The target was a winged helix-turn-helix domain-containing protein from Planctomycetota, possibly a single domain of it.

Target sequence: MTPNHRSNDPPTSAMAGRDMESSGLARMQRGRCLRAVIETPGLTAREIEDRTEVKAHKRLPELRQSGLVVNGPARVCRISGRRAMTWLPAKHATTSRGDCA

Starting nanobody, numbered sequentially along the chain: QVQLVESGGGLVRTGGSLRLSCAASGSSSGDLVFKWYRQAPGLQREWIATIFDNGVKLYASSVEGRFTGSRENEETVYLYLNNLEPEDTAVYYCEVVDIDTLTSYWGQGTQVTVSS

Backbone model:
């Protein structure tokens, strides 16, 4: 009795972020986020979204995985009022384990 | 696909200077972040500089003040190595990160040898 092995495709394509990943949209958004972090280190993702009008919550982790940005100390976000991690340009060897200190 | 051509390495005496170059070619431009590394024999690869797509530069403390990066255009960067010392002897590598695809590409390295 194992009902989870049906071969039906999940109907998730309509909710996929394909518009954000295809063409040039994701590239433009990553570029704007990276520039914001470099120009003003120490913003939260929400503050970056407010400044850039792009979806920084998705783009910043992608840039972190590529070794371009790292997280800094958490603080109260000036836009949301909630604690959030900050974002900084990466200043470490790519072979080192993520050393945010 | 991005291809990297590194050049500019060589043999210099203590106190000398070199200019390394890293030129990227391929389907992407203007969205490239260039990073420089070096690896001396028996040591781990060390990050030394990053040149962002907007021209902002970061340096490791071991080279700050002596090495200077510059961006000639969207696809080519230089690293000026000044006041070289024997401890700077290493293979110098360029990595480029394409922001569009989040893919890294590496050069084969260029040898810098500093003699006393």

All structures and binding effects described here were computed rather than measured.

## Trial 1: positions 58 and 99

The substitutions were L to M at position 58 (CDR2) and I to P at position 99 (CDR3). L58 had rested on target P89, while I99 lay against target R30 and L34 and hydrogen-bonded to R30 through its backbone.

I'd call the pair a heavy loser for predicted binding. No reliable pose emerged, and the starting design remained the template. Proline may have distorted CDR3, though its effect could not be separated from methionine's.

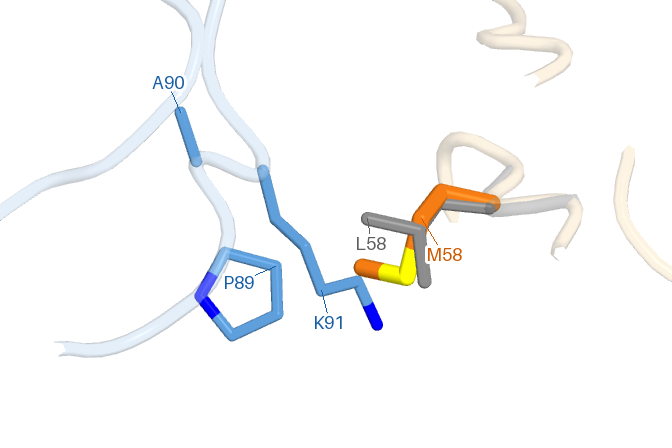
L to M at position 58, overlaid on the template's pose near target P89, A90 and K91, with the old side chain gray, the new one orange and target residues blue. In every panel, a dashed line is a polar contact in that particular model; the discussion ignores those that don't recur across predictions.

## Trial 2: positions 53 and 104

D became M at position 53 (CDR2), and S became K at position 104 (CDR3). D53 had only grazed target L34 and R35, and S104 had no steady contact.

On the matter of these substitutions, predicted binding improved, and the variant became the template. M53 settled against target L34 and R35, a greasy helical surface that probably suited methionine better than a short acid. K104 reached target S66 and hydrogen-bonded to its backbone, and binder D31 gained a salt bridge with target R35. Either substitution could have supplied the gain.

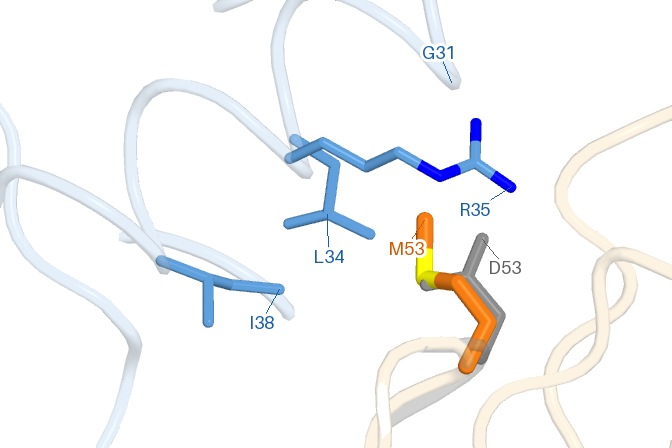
D to M at position 53, with target G31, L34, R35 and I38.

## Trial 3: positions 56 and 58

CDR2 received V to F at position 56 and L to I at position 58. V56 had touched target I38, and L58 target P89 and K91.

If these substitutions were made, binding would probably be about the same, so the template stayed. F56 still met target I38, while I58 kept only K91. Binder F52 lost target P89, M53 lost target R35, and D31 moved its salt bridge from target R35 to R27. The larger ring apparently found no extra partner.

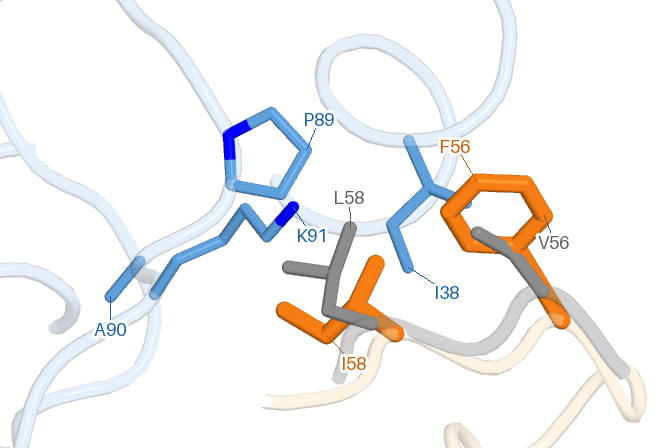
V to F at position 56 and L to I at position 58, with target I38, P89, A90 and K91.

## Trial 4: positions 30 and 56

This trial changed G to R at position 30 (CDR1) and V to L at position 56. G30 had no steady partner, and V56 leaned on target I38.

I'd call the pair a predicted winner, and it was carried forward. L56 spanned target I38 and P89, while binder N54 gained target I38 and I99 gained target L68. Leucine's reach seemed the likelier cause, since the new arginine made no steady contact, but neither was tested alone.

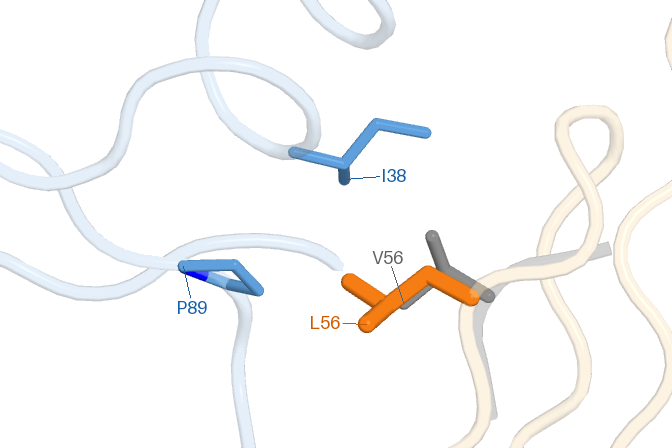
V to L at position 56, with target I38 and P89.

## Trial 5: positions 58 and 102

L became I at position 58, and L became Y at position 102 (CDR3). L58 had contacted target P89 and K91, and L102 target R30 and E62.

On the matter of this pair, predicted binding suffered badly, and the template was kept. The variant had no dependable pose. Because I58 had been tolerated in trial 3, suspicion fell on tyrosine, perhaps too long for the space beside the target's helices.

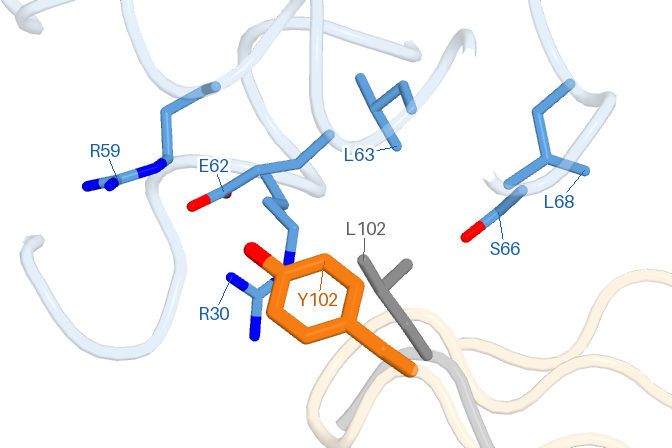
L to Y at position 102, overlaid on the template's pose near target R30, E62, L63 and S66.

## Trial 6: positions 99 and 100

CDR3 received I to Y at position 99 and D to E at position 100. Both old residues had hydrogen-bonded through their backbones to target R30, and I99 also nestled against target R30, L34 and L68.

If these substitutions were made, binding would probably be severely compromised, so neither was adopted. The model could not place the binder with confidence. A bulky ring at 99 may have pushed the loop away from target R30.

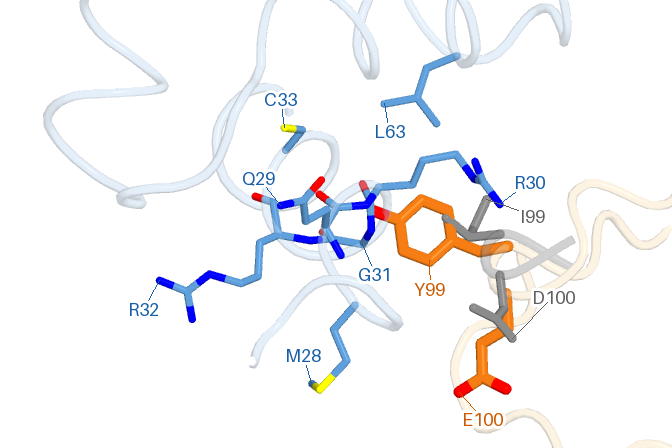
I to Y at position 99 and D to E at position 100, overlaid on the template's pose near target Q29, R30 and G31.

## Trial 7: positions 54 and 59

In CDR2, N became A at position 54 and Y became N at position 59. N54 had lain against target I38, and Y59 had brushed target K91.

I'd call the pair a loser for predicted binding, and the template stood. Neither new residue held a steady contact, probably because the shorter side chains no longer reached the target.

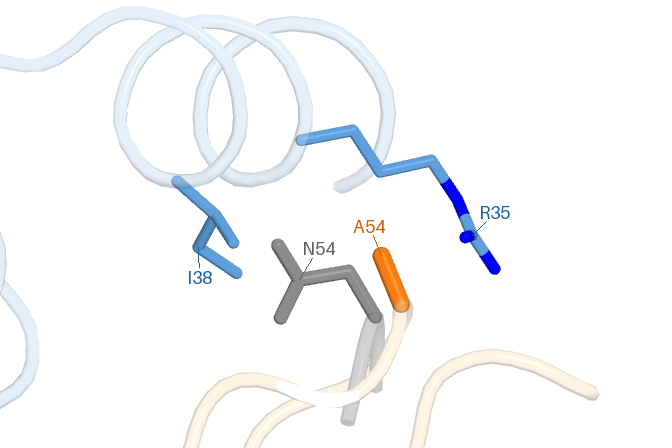
N to A at position 54, with the template overlaid on the variant's pose near target R35 and I38.

## Trial 8: positions 52 and 99

The substitutions were F to Y at position 52 (CDR2) and I to V at position 99. F52 had sat among target L34, I38 and P89. I99 had touched target R30, L34 and L68, with a backbone hydrogen bond to R30.

On the matter of this pair, predicted binding improved, giving a new template. Y52 kept the ring's contacts and added hydrogen bonds to the backbone of target L68 and A90. V99 preserved the old contacts except L68. The tyrosine hydroxyl was the plausible source of the gain, satisfying backbone groups beside a hydrophobic patch, although valine may have contributed.

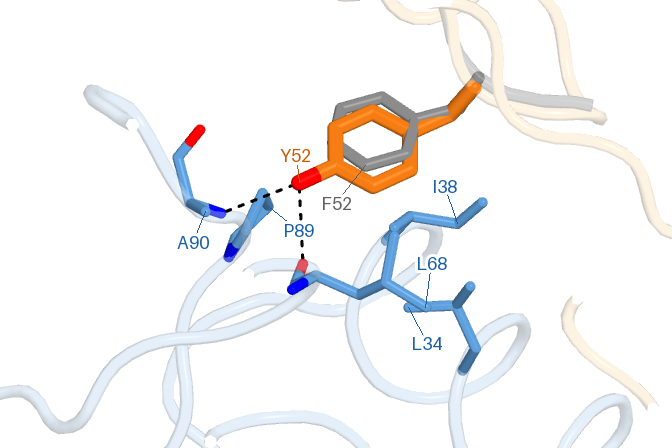
F to Y at position 52, with target L34, I38, L68, P89 and A90.

## Trial 9: positions 56 and 104

L became N at position 56, and K became R at position 104. L56 had bridged target I38 and P89, and K104 had touched target S66 and bonded to its backbone.

If these substitutions were made, binding would probably be compromised, so the template was retained. N56 traded hydrophobic contact for a hydrogen bond to the backbone of target I38, and R104 had no steady partner. Keeping the positive charge was evidently not enough to hold target S66.

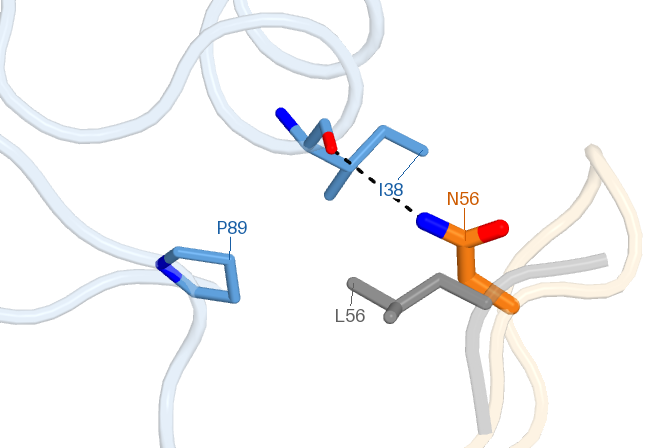
L to N at position 56, with target I38 and P89.

## Trial 10: positions 97 and 102

CDR3 received V to A at position 97 and L to F at position 102. V97 had rested on target L68, and L102 on target R30 and E62.

I'd call the pair a predicted loser, and it was dropped. F102 added target L63 and S66, but A97 scarcely reached target L68. Binder K104 no longer lay against target S66, and framework W47 lost target A93. The ring may have crowded its neighbors while alanine left a gap.

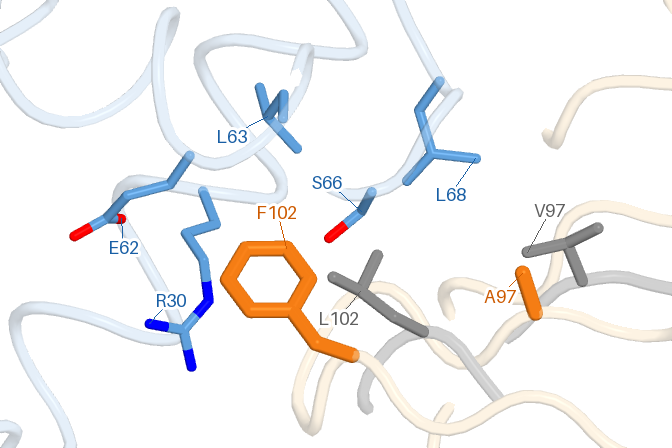
V to A at position 97 and L to F at position 102, with target R30, E62, L63, S66 and L68.

## Trial 11: positions 52 and 58

Y became L at position 52, and L became T at position 58. Y52 had contacted target L34, I38 and P89 and bonded to the backbone of L68 and A90. L58 had touched target P89 and K91.

On the matter of this pair, predicted binding suffered greatly, leaving the template in place. The pose shifted: L52 kept only target I38, T58 held target K91 with an added backbone hydrogen bond, and K104 left target S66. Losing the ring and hydroxyl probably removed an anchor.

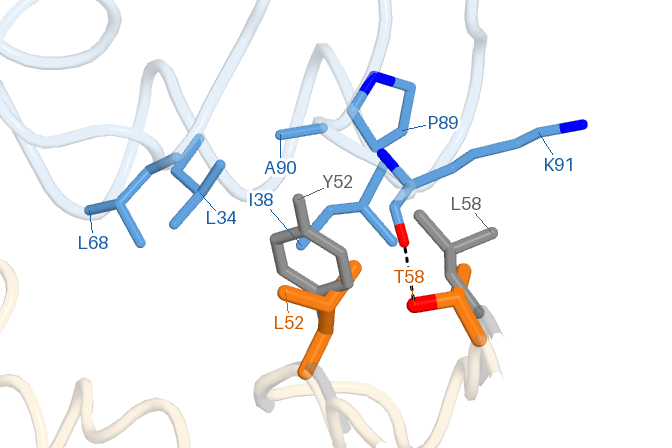
Y to L at position 52 and L to T at position 58, with target L34, I38, L68, P89, A90 and K91.

## Trial 12: positions 31 and 53

This trial changed D to Y at position 31 (CDR1) and M to V at position 53. D31 had formed a salt bridge with target R35, and M53 had stretched along target L34, R35 and I38.

If these substitutions were made, binding would probably be much weaker, so both were discarded. Y31 lay on target G31, V53 only skimmed target I38, and K104 lost its hydrogen bond to target S66. Both residues had let go of target R35, which likely loosened the hold on that helix.

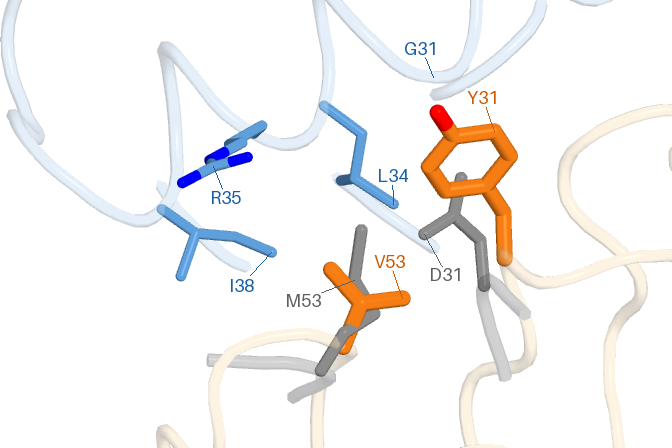
D to Y at position 31 and M to V at position 53, with target G31, L34, R35 and I38.

## Trial 13: positions 52 and 99

Y became R at position 52, and V became Y at position 99. Y52 had occupied the target's L34, I38 and P89 patch, bonding to the backbone beside it. V99 had touched target R30 and L34, with a backbone bond to R30.

I'd call the pair a severe loser for predicted binding, and the template held. No credible pose was found. Arginine would have brought charge into a hydrophobic site, and tyrosine at 99 had also featured in trial 6, so either could have been responsible.

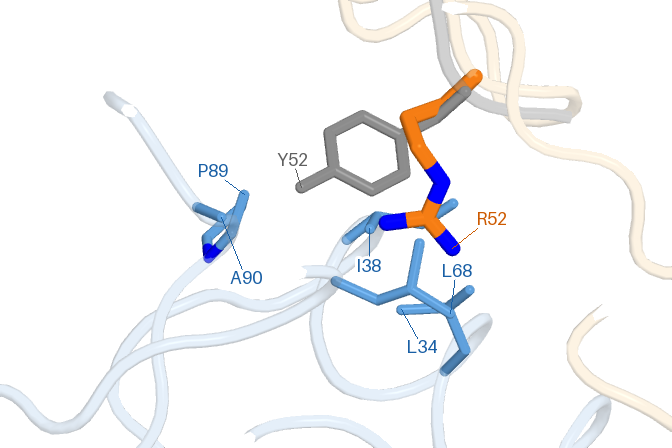
Y to R at position 52, overlaid on the template's pose near target L34, I38, L68, P89 and A90.

## Trial 14: positions 31 and 57

D became N at position 31, and K became T at position 57 (CDR2). D31 had been salt-bridged to target R35, while K57 had no steady contact.

On the matter of this pair, predicted binding improved, and the variant became the template. N31 hydrogen-bonded to target R35, as did the backbone of binder R30, while T57 made no steady contact. A neutral polar partner apparently sufficed for the target's arginine. Removing a lysine near this basic target may also have helped.

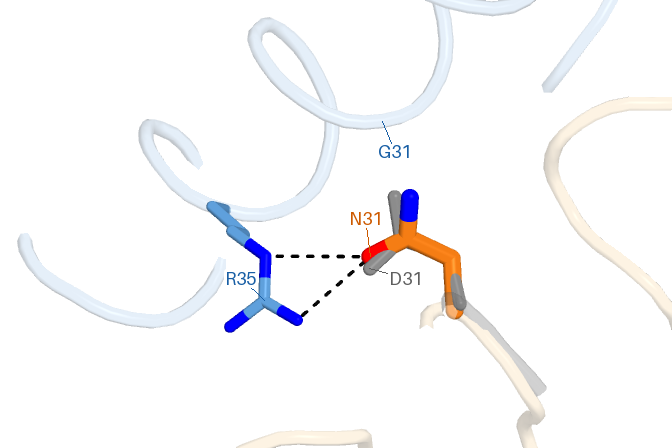
D to N at position 31, with target G31 and R35.

## Trial 15: positions 54 and 100

The substitutions were N to F at position 54 and D to Q at position 100. N54 had touched target I38. D100 had lain against target R27, with a backbone bond to target R30.

If these substitutions were made, binding would probably be compromised, so the template was unchanged. Q100 kept the same contacts, but F54 moved onto target R35, which binder R30 and M53 both lost. The ring may have displaced them, and losing an acid near the target's arginines may have added to the cost.

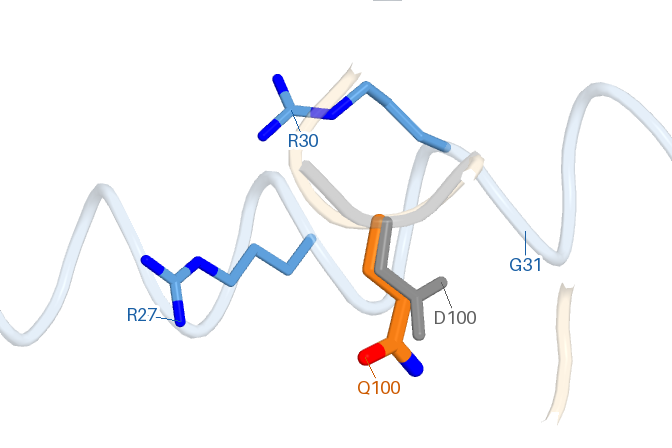
D to Q at position 100, with target R27, R30 and G31.

## Trial 16: positions 52 and 102

Y became S at position 52, and L became Y at position 102. Y52 had covered target L34, I38 and P89 and bonded to the neighboring backbone, while L102 had met target R30 and E62.

I'd call the pair a heavy predicted loser, and it was set aside. The binder had no trustworthy placement. Serine offered a hydroxyl without the ring's reach or surface, and tyrosine at 102 echoed trial 5, so both were suspect.

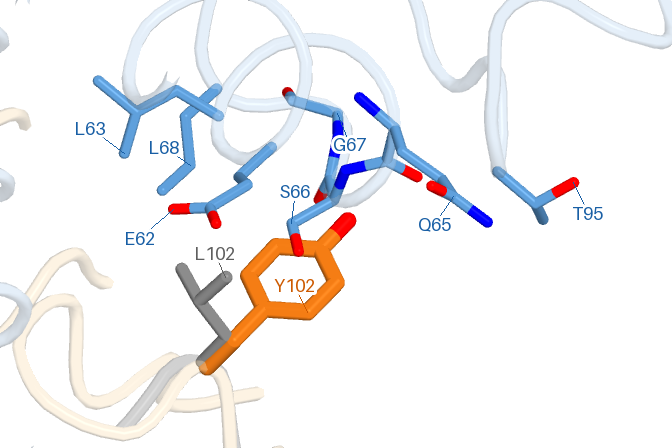
L to Y at position 102, overlaid on the template's pose near target E62, L63, S66 and L68.

## Trial 17: positions 31 and 56

N became I at position 31, and L became V at position 56. N31 had hydrogen-bonded to target R35, and L56 had spanned target I38 and P89.

On the matter of this pair, predicted binding suffered sharply, and the template remained. I31 hardly met target G31 and R35, and V56 had no steady contact. Binder R30 lost its bond to target R35, and V99 lost a contact with target L68. Isoleucine's side chain could not hydrogen-bond, and valine probably lacked leucine's reach.

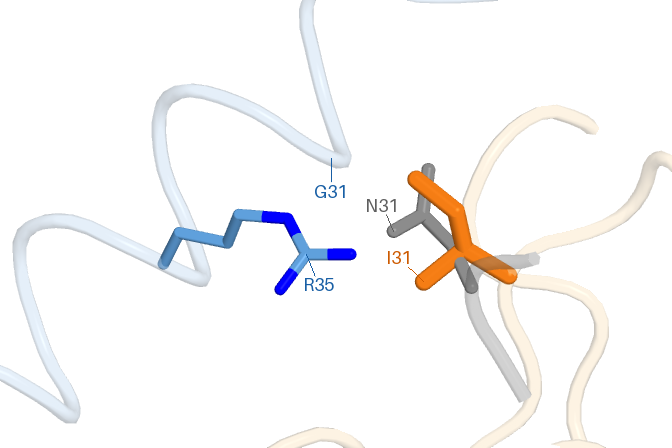
N to I at position 31, with target G31 and R35.

## The resulting design

The best design came from trial 14 and combined the substitutions of trials 2, 4, 8 and 14. It was predicted to bind far better than the starting nanobody, with a confidently modelled interface.

Final sequence: QVQLVESGGGLVRTGGSLRLSCAASGSSSRNLVFKWYRQAPGLQREWIATIYMNGLTLYASSVEGRFTGSRENEETVYLYLNNLEPEDTAVYYCEVVDVDTLTKYWGQGTQVTVSS

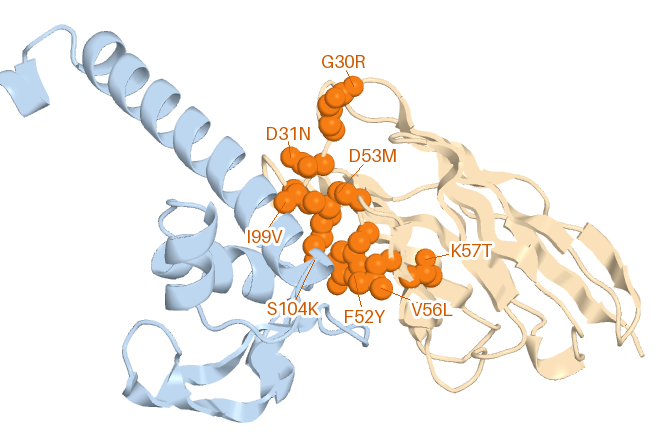
The whole final complex, with the target pale blue, the binder pale orange and side chains that differ from the start as orange spheres.

## What the predictions favored

Substitutions came in pairs, so single-position preferences remained inferences. Against the target's hydrophobic L34, I38 and P89 patch, the predictions favored tyrosine at binder position 52, supplying both a ring and backbone hydrogen bonds. Around it they favored methionine at 53, asparagine at 54 and leucine at 56 and 58. Target R35 was best served by a polar hydrogen-bonding partner at binder position 31.

In CDR3, they favored compact aliphatic residues at 97, 99 and 102 against target L68, L34, R30 and E62, aspartate at 100 beside target R27, and lysine at 104 reaching target S66. Binder V33, K35 and W47, never varied, held target L68, G67 and K91 to A93, respectively.

The predictions argued against aromatics at 99 or 102, proline at 99, losing the ring at 52, hydrophobic residues at 31, and shortening the side chains at 53, 54, 56 or 97.